# Side-chain replacements in a nanobody against a UPF0042 protein

The nanobody covered a surface made up of a short strand, its flanking loops and neighbouring helices on its target, a UPF0042 nucleotide-binding protein from Actinomycetes. Every statement about binding came from a predicted interface, so structures and outcomes alike were computed rather than measured.

Target sequence, possibly a single domain: MIRLISFGYLHSTPPLADRVEDVRAKLRDPARARNVLDLDGYHPRVQEIVRTTPGAEELLGELERYALSRSTATLAIGCAGGKHRACALIELLAGRLKARGRDVEVEHRHAHLPRVLKDS

Starting nanobody: QVQLVESGGGSVQAGGSLRLSCAASGYTSSISTIGWFRQAPGKEREGVAALDTSTGTTYYADSVKGRFTVSLDNAKNTVYLQMNSLKPEDTALYYCAALMLIGSSPYYKSNELYWGQGTQVTVSA

Here is the predicted structure of the unmutated complex.
């Protein structure tokens, strides 16, 4: 079983995980293409934009290799809000691990946790 | 490498207080987050409190909010857990844990988790 967690540093400290990846200001914000600001990391356009940013493929490859070398692991990725970069990267990584036949559990902590506003 | 050594555990009656210490040595400048977990017999390990070393932001499990306080003494590289109003439910093996920065990517920061050996806290009714 591989557990994958996305979170936002604005909402909490990192969850407990074997690896925690901090992708805040180091990975470029994909919302620079303004037509995706209203989307989240579940959306294929956000995922493709994030996948093509510098460092993203390297990170995904490293985490895939790490997860495949272990019977169990918990991996977390955090960005500022937990809505775009972290969520997208976790979805992409989950897809890669499932394609390799791994059991994967996904937890997106902050994509919509306070559903106070309609546009979160 | 970082080494984490807990101390301050022991037995206390309900309503009492204890202060746990976790002394960090080695590559302590690479610690990004440090905090406390606990594990009661037959239960899974759970997070108790944590501190982000760069911002000072703290986090607490709901079950300990208002009773426990985490703090850092930078001069001694020591994190503390002040435990007040202790309950029998707080009985557990308490672990210090640290997230250590690894690698040198210009695009993201990778962290790996390190554990102390644990210190026992027992709270009698």
């Amino acid at each position: 079983m591989i557990r994958l967690i996305s979170f936002g540093y604005l909402h909490s400290t990192p969850p407990l995980a074997d690896r925690v990846e901090d992708v805040r200001a180091k990975l470029r914000d994909p919302a620079r293409a303004r037509n995706v600001l209203d989307l989240d990391g579940y959306h294929p356009r956000v995922q493709e934009i994030v996948r093509t940013t510098p460092g993203a493929e390297e990170l995904l490859g490293e985490l895939e290799r790490y997860a495949l070398s272990r019977s169990t692991a918990t991996l977390a990725i955090g960005c500022a809000g937990g809505k775009h970069r972290a969520c997208a990267l976790i979805e992409l990584l989950a897809g890669r691990l499932k394609a390799r036949g791994r059991d994967v559990e996904v937890e997106h902590r902050h994509a919509h946790l306070p559903r106070v506003l309609k546009d979160s | 490498q970082v080494q984490l050594v807990e101390s301050g555990g022991g037995s206390v009656q309900a309503g009492g207080s204890l202060r746990l210490s976790c002394a960090a040595s080695g590559y302590t400048s690479s610690i990004s987050t440090i905090g406390w977990f606990r594990q009661a017999p037959g239960k899974e390990r759970e997070g108790v409190a944590a501190l982000d070393t760069s911002t000072g932001t703290t986090y607490y499990a709901d079950s300990v909010k208002g009773r426990f306080t985490v703090s850092l003494d930078n001069a001694k590289n020591t994190v503390y857990l002040q435990m007040n109003s202790l309950k029998p439910e707080d009985t557990a093996l308490y672990y210090c844990a640290a997230l250590m920065l690894i690698g040198s990517s210009p695009y993201y920061k990778s962290n790996e988790l390190y554990w102390g050996q644990g210190t026992q806290v027992t709270v009698s009714a």

In the starting model, CDR3 paired backbone to backbone with target D18, V20 and D22, while framework residues F37 and W115 rested against target L16. Numbering is sequential along each chain, and residues not labelled as the target's belong to the nanobody. Each mutant was compared with its parent, the best design up to that point.

## D52->Y and I102->W

D52 in CDR2 had no stable contact, and I102 in CDR3 lay against target R19. With both replacements in place, predicted binding fell sharply. The mutant could not be placed reliably on the target. Either aromatic group may have been too bulky, but their effects could not be separated.

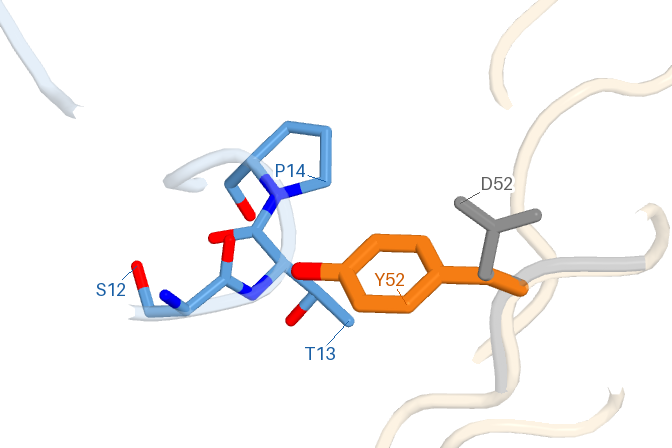
D52->Y overlaid on the parent's pose near target S12, T13 and P14, with the old side chain gray, the new one orange and target residues blue. Each close-up shows one of several predicted models, with close polar atoms joined by dashes; a bond that most other predictions lack is treated as absent in the text.

## E112->K

E112 in CDR3 only grazed target D18. The verdict on its replacement by lysine was essentially unchanged predicted binding, and the parent was retained. K112 brushed target D18 and R19, suggesting that charge mattered little at so loose a contact.

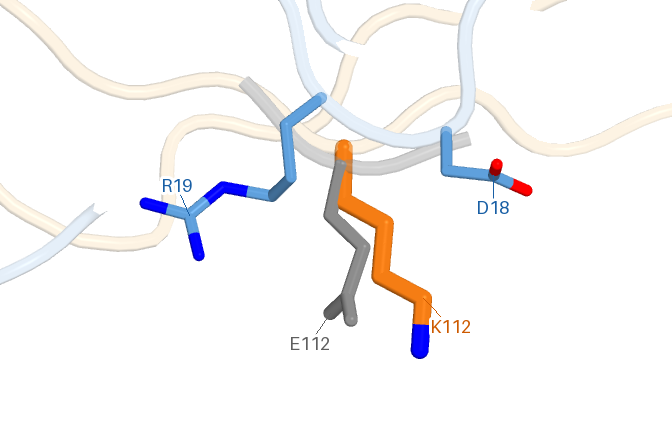
E112->K beside target D18 and R19.

## S110->R and L113->V

In CDR3, S110 hydrogen-bonded to target E21, and the backbone of L113 paired with that of target D18. When these replacements were examined together, predicted binding was greatly diminished. No dependable complex emerged. Arginine may have crowded the paired strands, although valine could also have contributed.

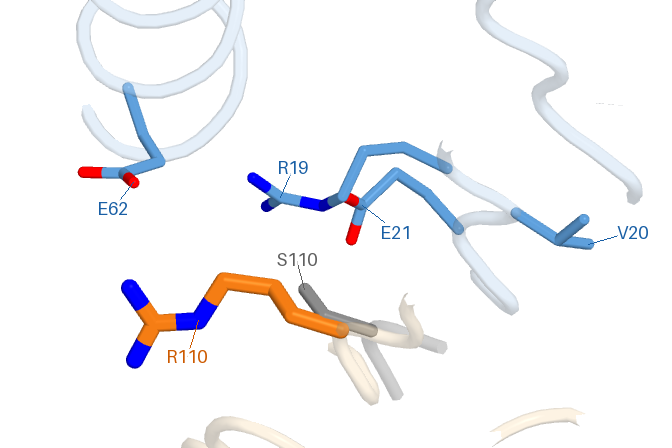
S110->R with target R19, V20, E21 and E62.

## Y107->S and N111->E

Y107 in CDR3 rested on target P54 and G55, while N111 touched target V20 and hydrogen-bonded to its backbone. Predicted binding after these replacements was far worse than the parent's. The binding mode became uncertain, possibly through loss of the aromatic ring, a new negative charge near target D22, or both.

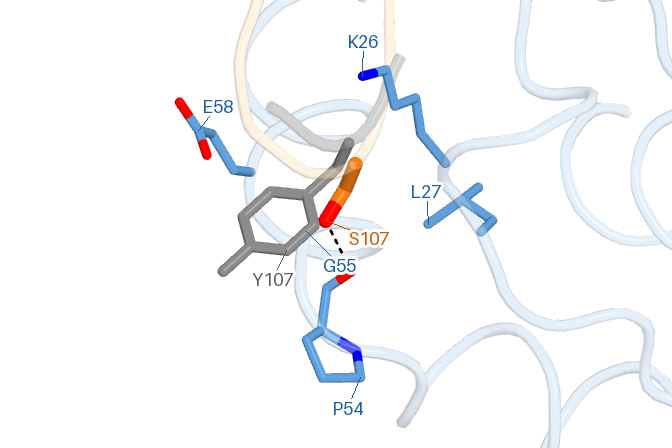
Y107->S with target L27, P54, G55 and E58.

## Y108->L and S110->T

Y108 in CDR3 contacted target V23 and L59, and S110 bonded to target E21. With leucine and threonine in place, modelled binding dropped steeply. No reliable arrangement was found, so it remained unclear whether the missing ring or threonine's extra methyl group was responsible.

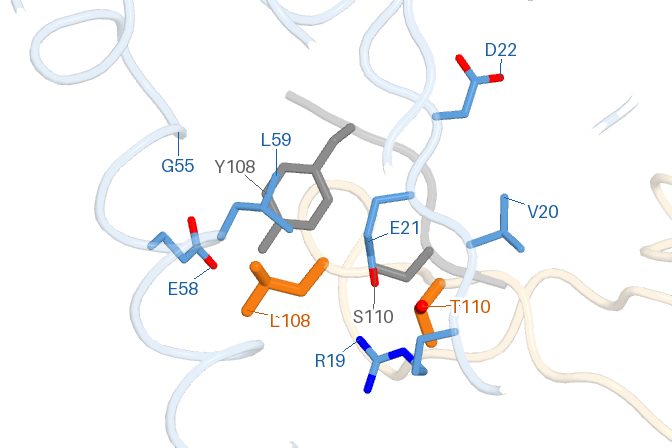
Y108->L and S110->T overlaid on the parent's pose near target E21, D22, G55 and L59.

## K109->R

K109 in CDR3 formed a backbone hydrogen bond with target D22. The verdict on arginine was greatly reduced predicted binding. The model gave no trustworthy placement. The parent's contacts did not explain this, since arginine preserves both the charge and the backbone groups.

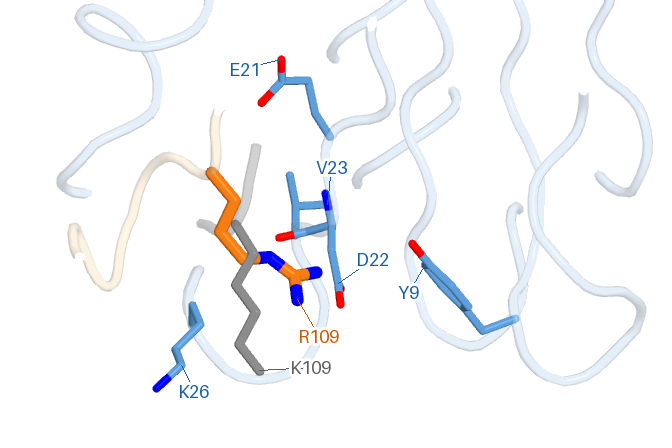
K109->R overlaid on the parent's pose near target Y9, E21, D22 and K26.

## Y107->R

Here the replacement of Y107, whose ring lay on target P54 and G55, was examined alone. Computed binding was severely diminished, and no convincing complex formed. As with the serine-containing mutant, a plausible reason was that this proline and glycine surface suited a flat ring better than a polar or charged side chain.

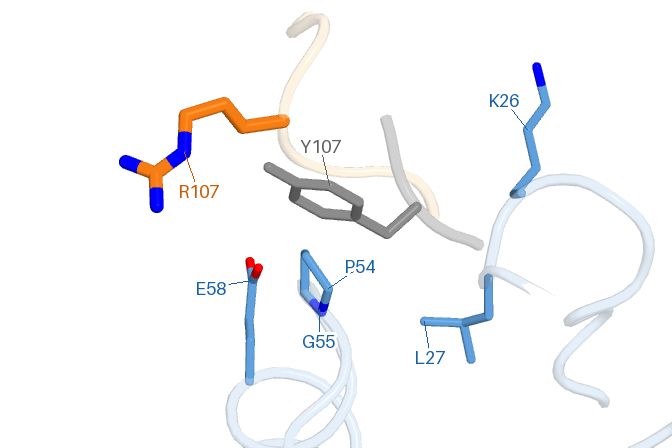
Y107->R overlaid on the parent's pose near target L27, P54, G55 and E58.

## N111->F

N111 touched target V20 and bonded to its backbone through both main chain and side chain. Predicted binding after the replacement was better than the parent's, and this mutant became the new parent. F111 gave up the side-chain bond but kept the backbone pairing and packing, while E112 settled against target R19 and L113 against target D18. Nonpolar coverage of the strand was apparently worth more than the amide's hydrogen bond.

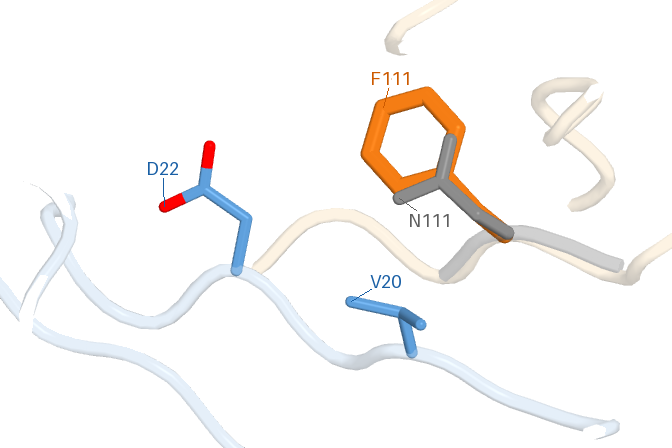
N111->F beside target V20 and D22.

## F111->G and E112->R

F111 paired with and lay against target V20, and E112 contacted target R19. With glycine and arginine in place, predicted binding fell sharply. G111 kept only the backbone bond, and R112 scarcely reached target D18. L113 lost its bond to target D18 and L99 its contact with target P14, although Y59 gained contacts with target Y9 and R24. Glycine may have loosened the strand, and arginine may have been repelled by target R19.

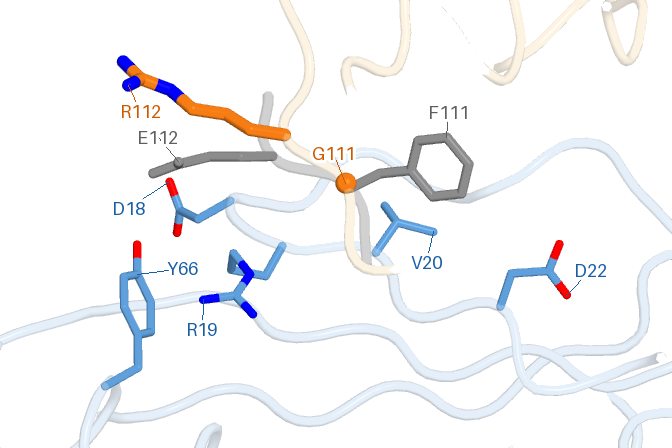
F111->G and E112->R with target D18, R19, V20, D22 and Y66.

## S110->H

S110 offered a small hydroxyl group to target E21. The verdict on histidine was reduced predicted binding. H110 still hydrogen-bonded to target E21 and also pressed against it, so the cost probably lay in accommodating a larger side chain.

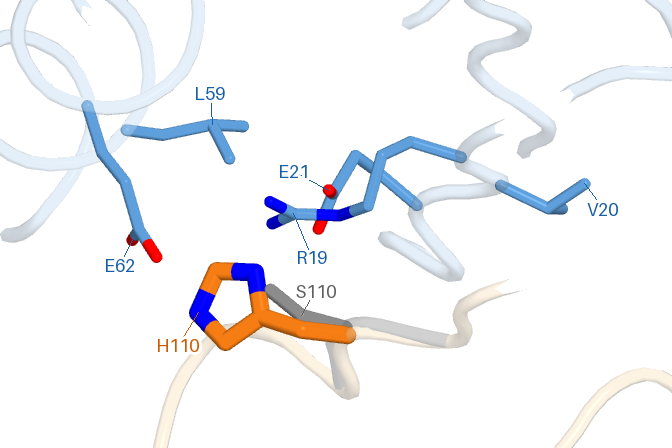
S110->H with target R19, E21, L59 and E62.

## Y59->W and S110->N

Y59 in CDR2 leaned on target T13, and S110 bonded to target E21. When this pair of replacements was examined, modelled binding was diminished. W59 hardly met target T13, while N110 kept the bond to target E21 and added packing, as histidine had. Either the weakened loop contact or the extra bulk at position 110 could have accounted for the decline.

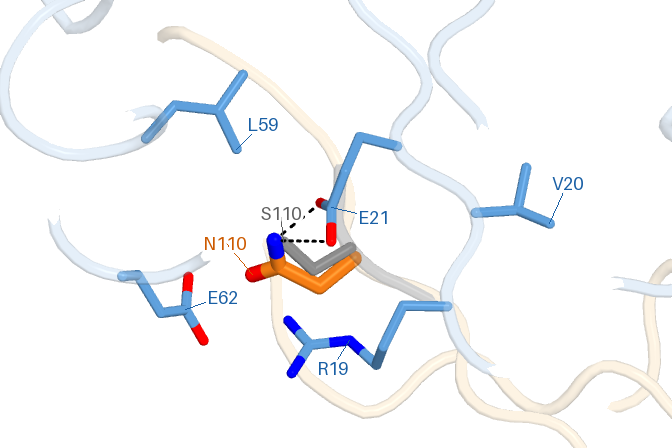
S110->N with target R19, E21, L59 and E62.

## S32->G and E112->I

S32 in CDR1 had no persistent contact, and E112 lay against target R19. Predicted binding after the two replacements surpassed that of the parent, and both were carried forward. G32 remained out of contact, whereas I112 packed against target R19 and Y66. Elsewhere, S54 bonded to target R24, T57 met target T13 and Y107 reached target L59, though I102 eased away from target R19. Isoleucine's nonpolar surface and preference for strands offered a likely explanation, but an indirect effect of glycine could not be excluded.

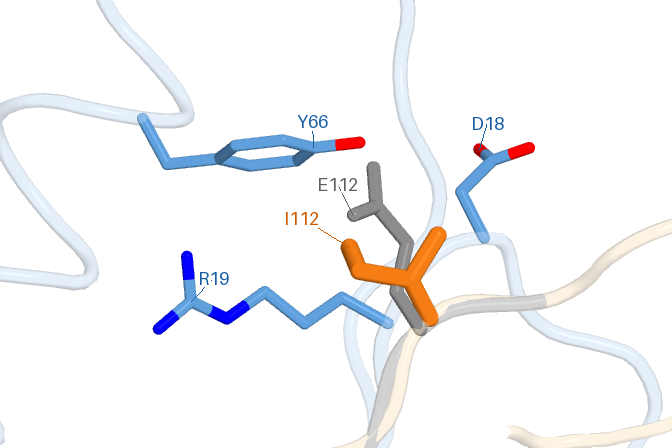
E112->I with target D18, R19 and Y66.

## S54->K and I102->V

S54 in CDR2 hydrogen-bonded to target R24, and I102 now only skimmed target R19. With both replacements in place, computed binding dropped greatly. Neither new residue held a contact, and packing against target T13, R19 and D18 was lost elsewhere, although Y108 regained target V23. Exchanging a hydrogen-bond partner of arginine for a like charge was probably unfavorable, but valine's share was unknown.

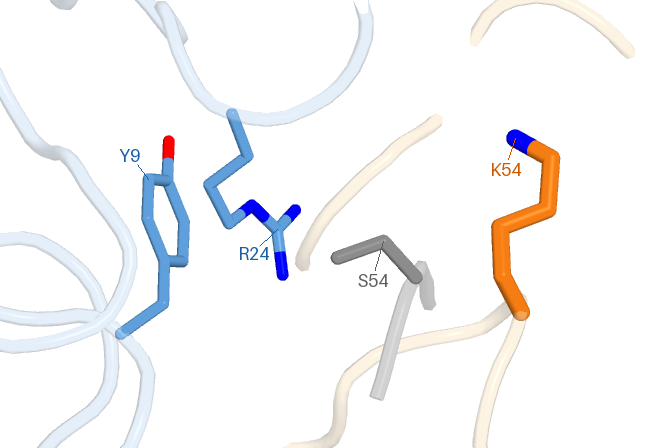
S54->K near target Y9 and R24.

## T33->I

T33 in CDR1 sat against target P14. The verdict on isoleucine was weaker predicted binding. I33 touched both target T13 and P14, and Y59 also met target T13. However, S54 lost its bond to target R24, and T57 and L113 lost packing. The larger side chain may have gained local contact by displacing its neighbours.

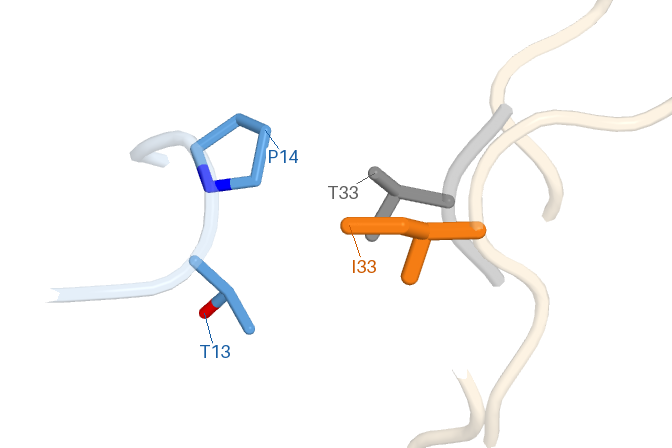
T33->I beside target T13 and P14.

## F111->M

In this parent, F111's only steady contact was its backbone bond to target V20. Methionine was examined here, and predicted binding was diminished by it. M111 kept the bond and packed against target V20, and D52 gained a salt bridge to target R24. Meanwhile Y107 shifted from target T53 and A56 to target P54, and T57 left target T13. These mixed changes gave no clear explanation, though a rigid ring may have supported the loop better.

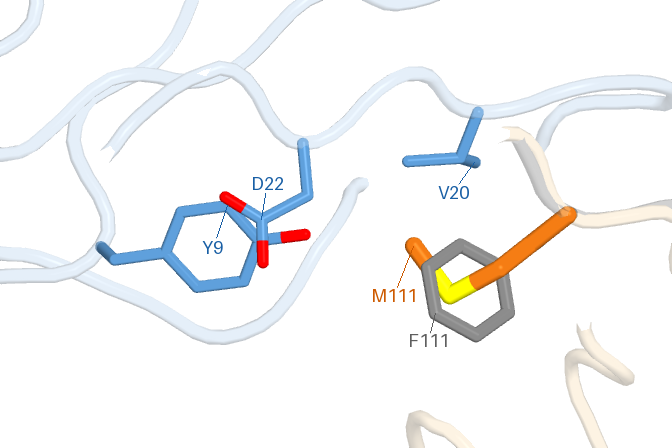
F111->M with target Y9, V20 and D22.

## S30->G and L113->Y

S30 in CDR1 made no lasting contact, while L113 touched target A17 and D18 and paired with the latter's backbone. Predicted binding after these replacements was better than the parent's, and both were kept. G30 made no contact either. Y113 traded leucine's contacts for a hydrogen bond to the backbone of target P14 and packing against target L16. D52 formed a salt bridge with target R24 and Y59 engaged target Y9 and S12, while T57 left target T13 and I112 left target R19. Tyrosine plausibly suited the loop by offering both a ring and a hydroxyl, although its effect was not isolated.

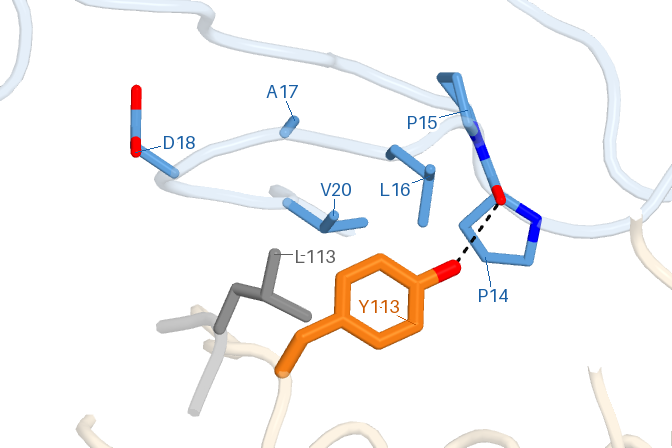
L113->Y with target P14, L16, A17 and D18.

## D52->S and S105->R

D52 held the salt bridge to target R24, and S105 in CDR3 lightly touched target E58. With serine and arginine in place, predicted binding fell far below that of the parent. R105 formed a salt bridge with target E58 and Y108 bonded to target E62, but both CDR2 links to target R24 disappeared, and Y107 withdrew from target L59 and L89. The new ion pair apparently could not offset these losses, and may itself have shifted CDR3.

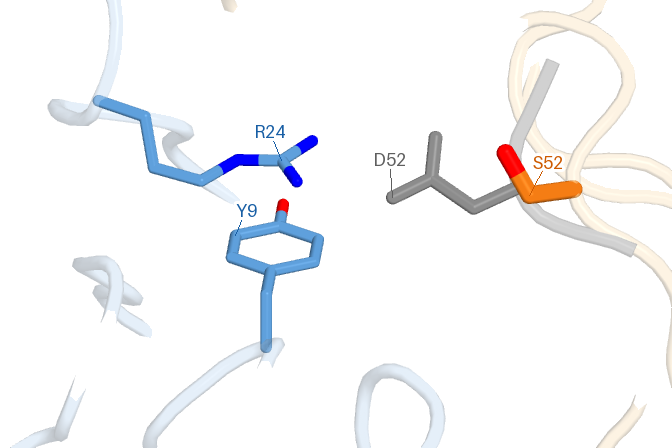
D52->S near target Y9 and R24.

## S30->G, S32->G, N111->F, E112->I and L113->Y together

The best design carried these five replacements. Its interface was modelled with confidence, and its predicted binding was far better than that of the starting nanobody.

Final sequence: QVQLVESGGGSVQAGGSLRLSCAASGYTSGIGTIGWFRQAPGKEREGVAALDTSTGTTYYADSVKGRFTVSLDNAKNTVYLQMNSLKPEDTALYYCAALMLIGSSPYYKSFIYYWGQGTQVTVSA

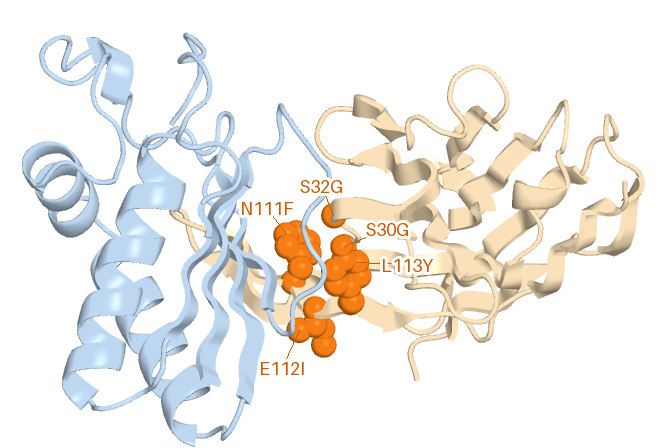
The whole final complex, with the target pale blue, the nanobody pale orange and the side chains that differ from the start as orange spheres.

The predictions favored a CDR3 paired with target D22 and V20 through the backbones of positions 109 and 111. Lysine was preferred to arginine at 109, a small serine at 110 facing target E21, and phenylalanine to asparagine or methionine at 111. Nonpolar isoleucine at 112 and tyrosine at 113 also featured in improvements, each alongside a CDR1 glycine.

Around this strand, the favored design placed the aromatic Y107 and Y108 against the patch around target L59, set F37, Y113 and W115 against target L16, and laid Y59 along target S12 and T13. It met target R24 with an acid at 52 and a hydroxyl at 54. The predictions argued against enlarging S110 or T33, removing the rings at 107 or 111, and combinations that removed Y108 or broke the links to target R24, even where a new contact appeared in exchange.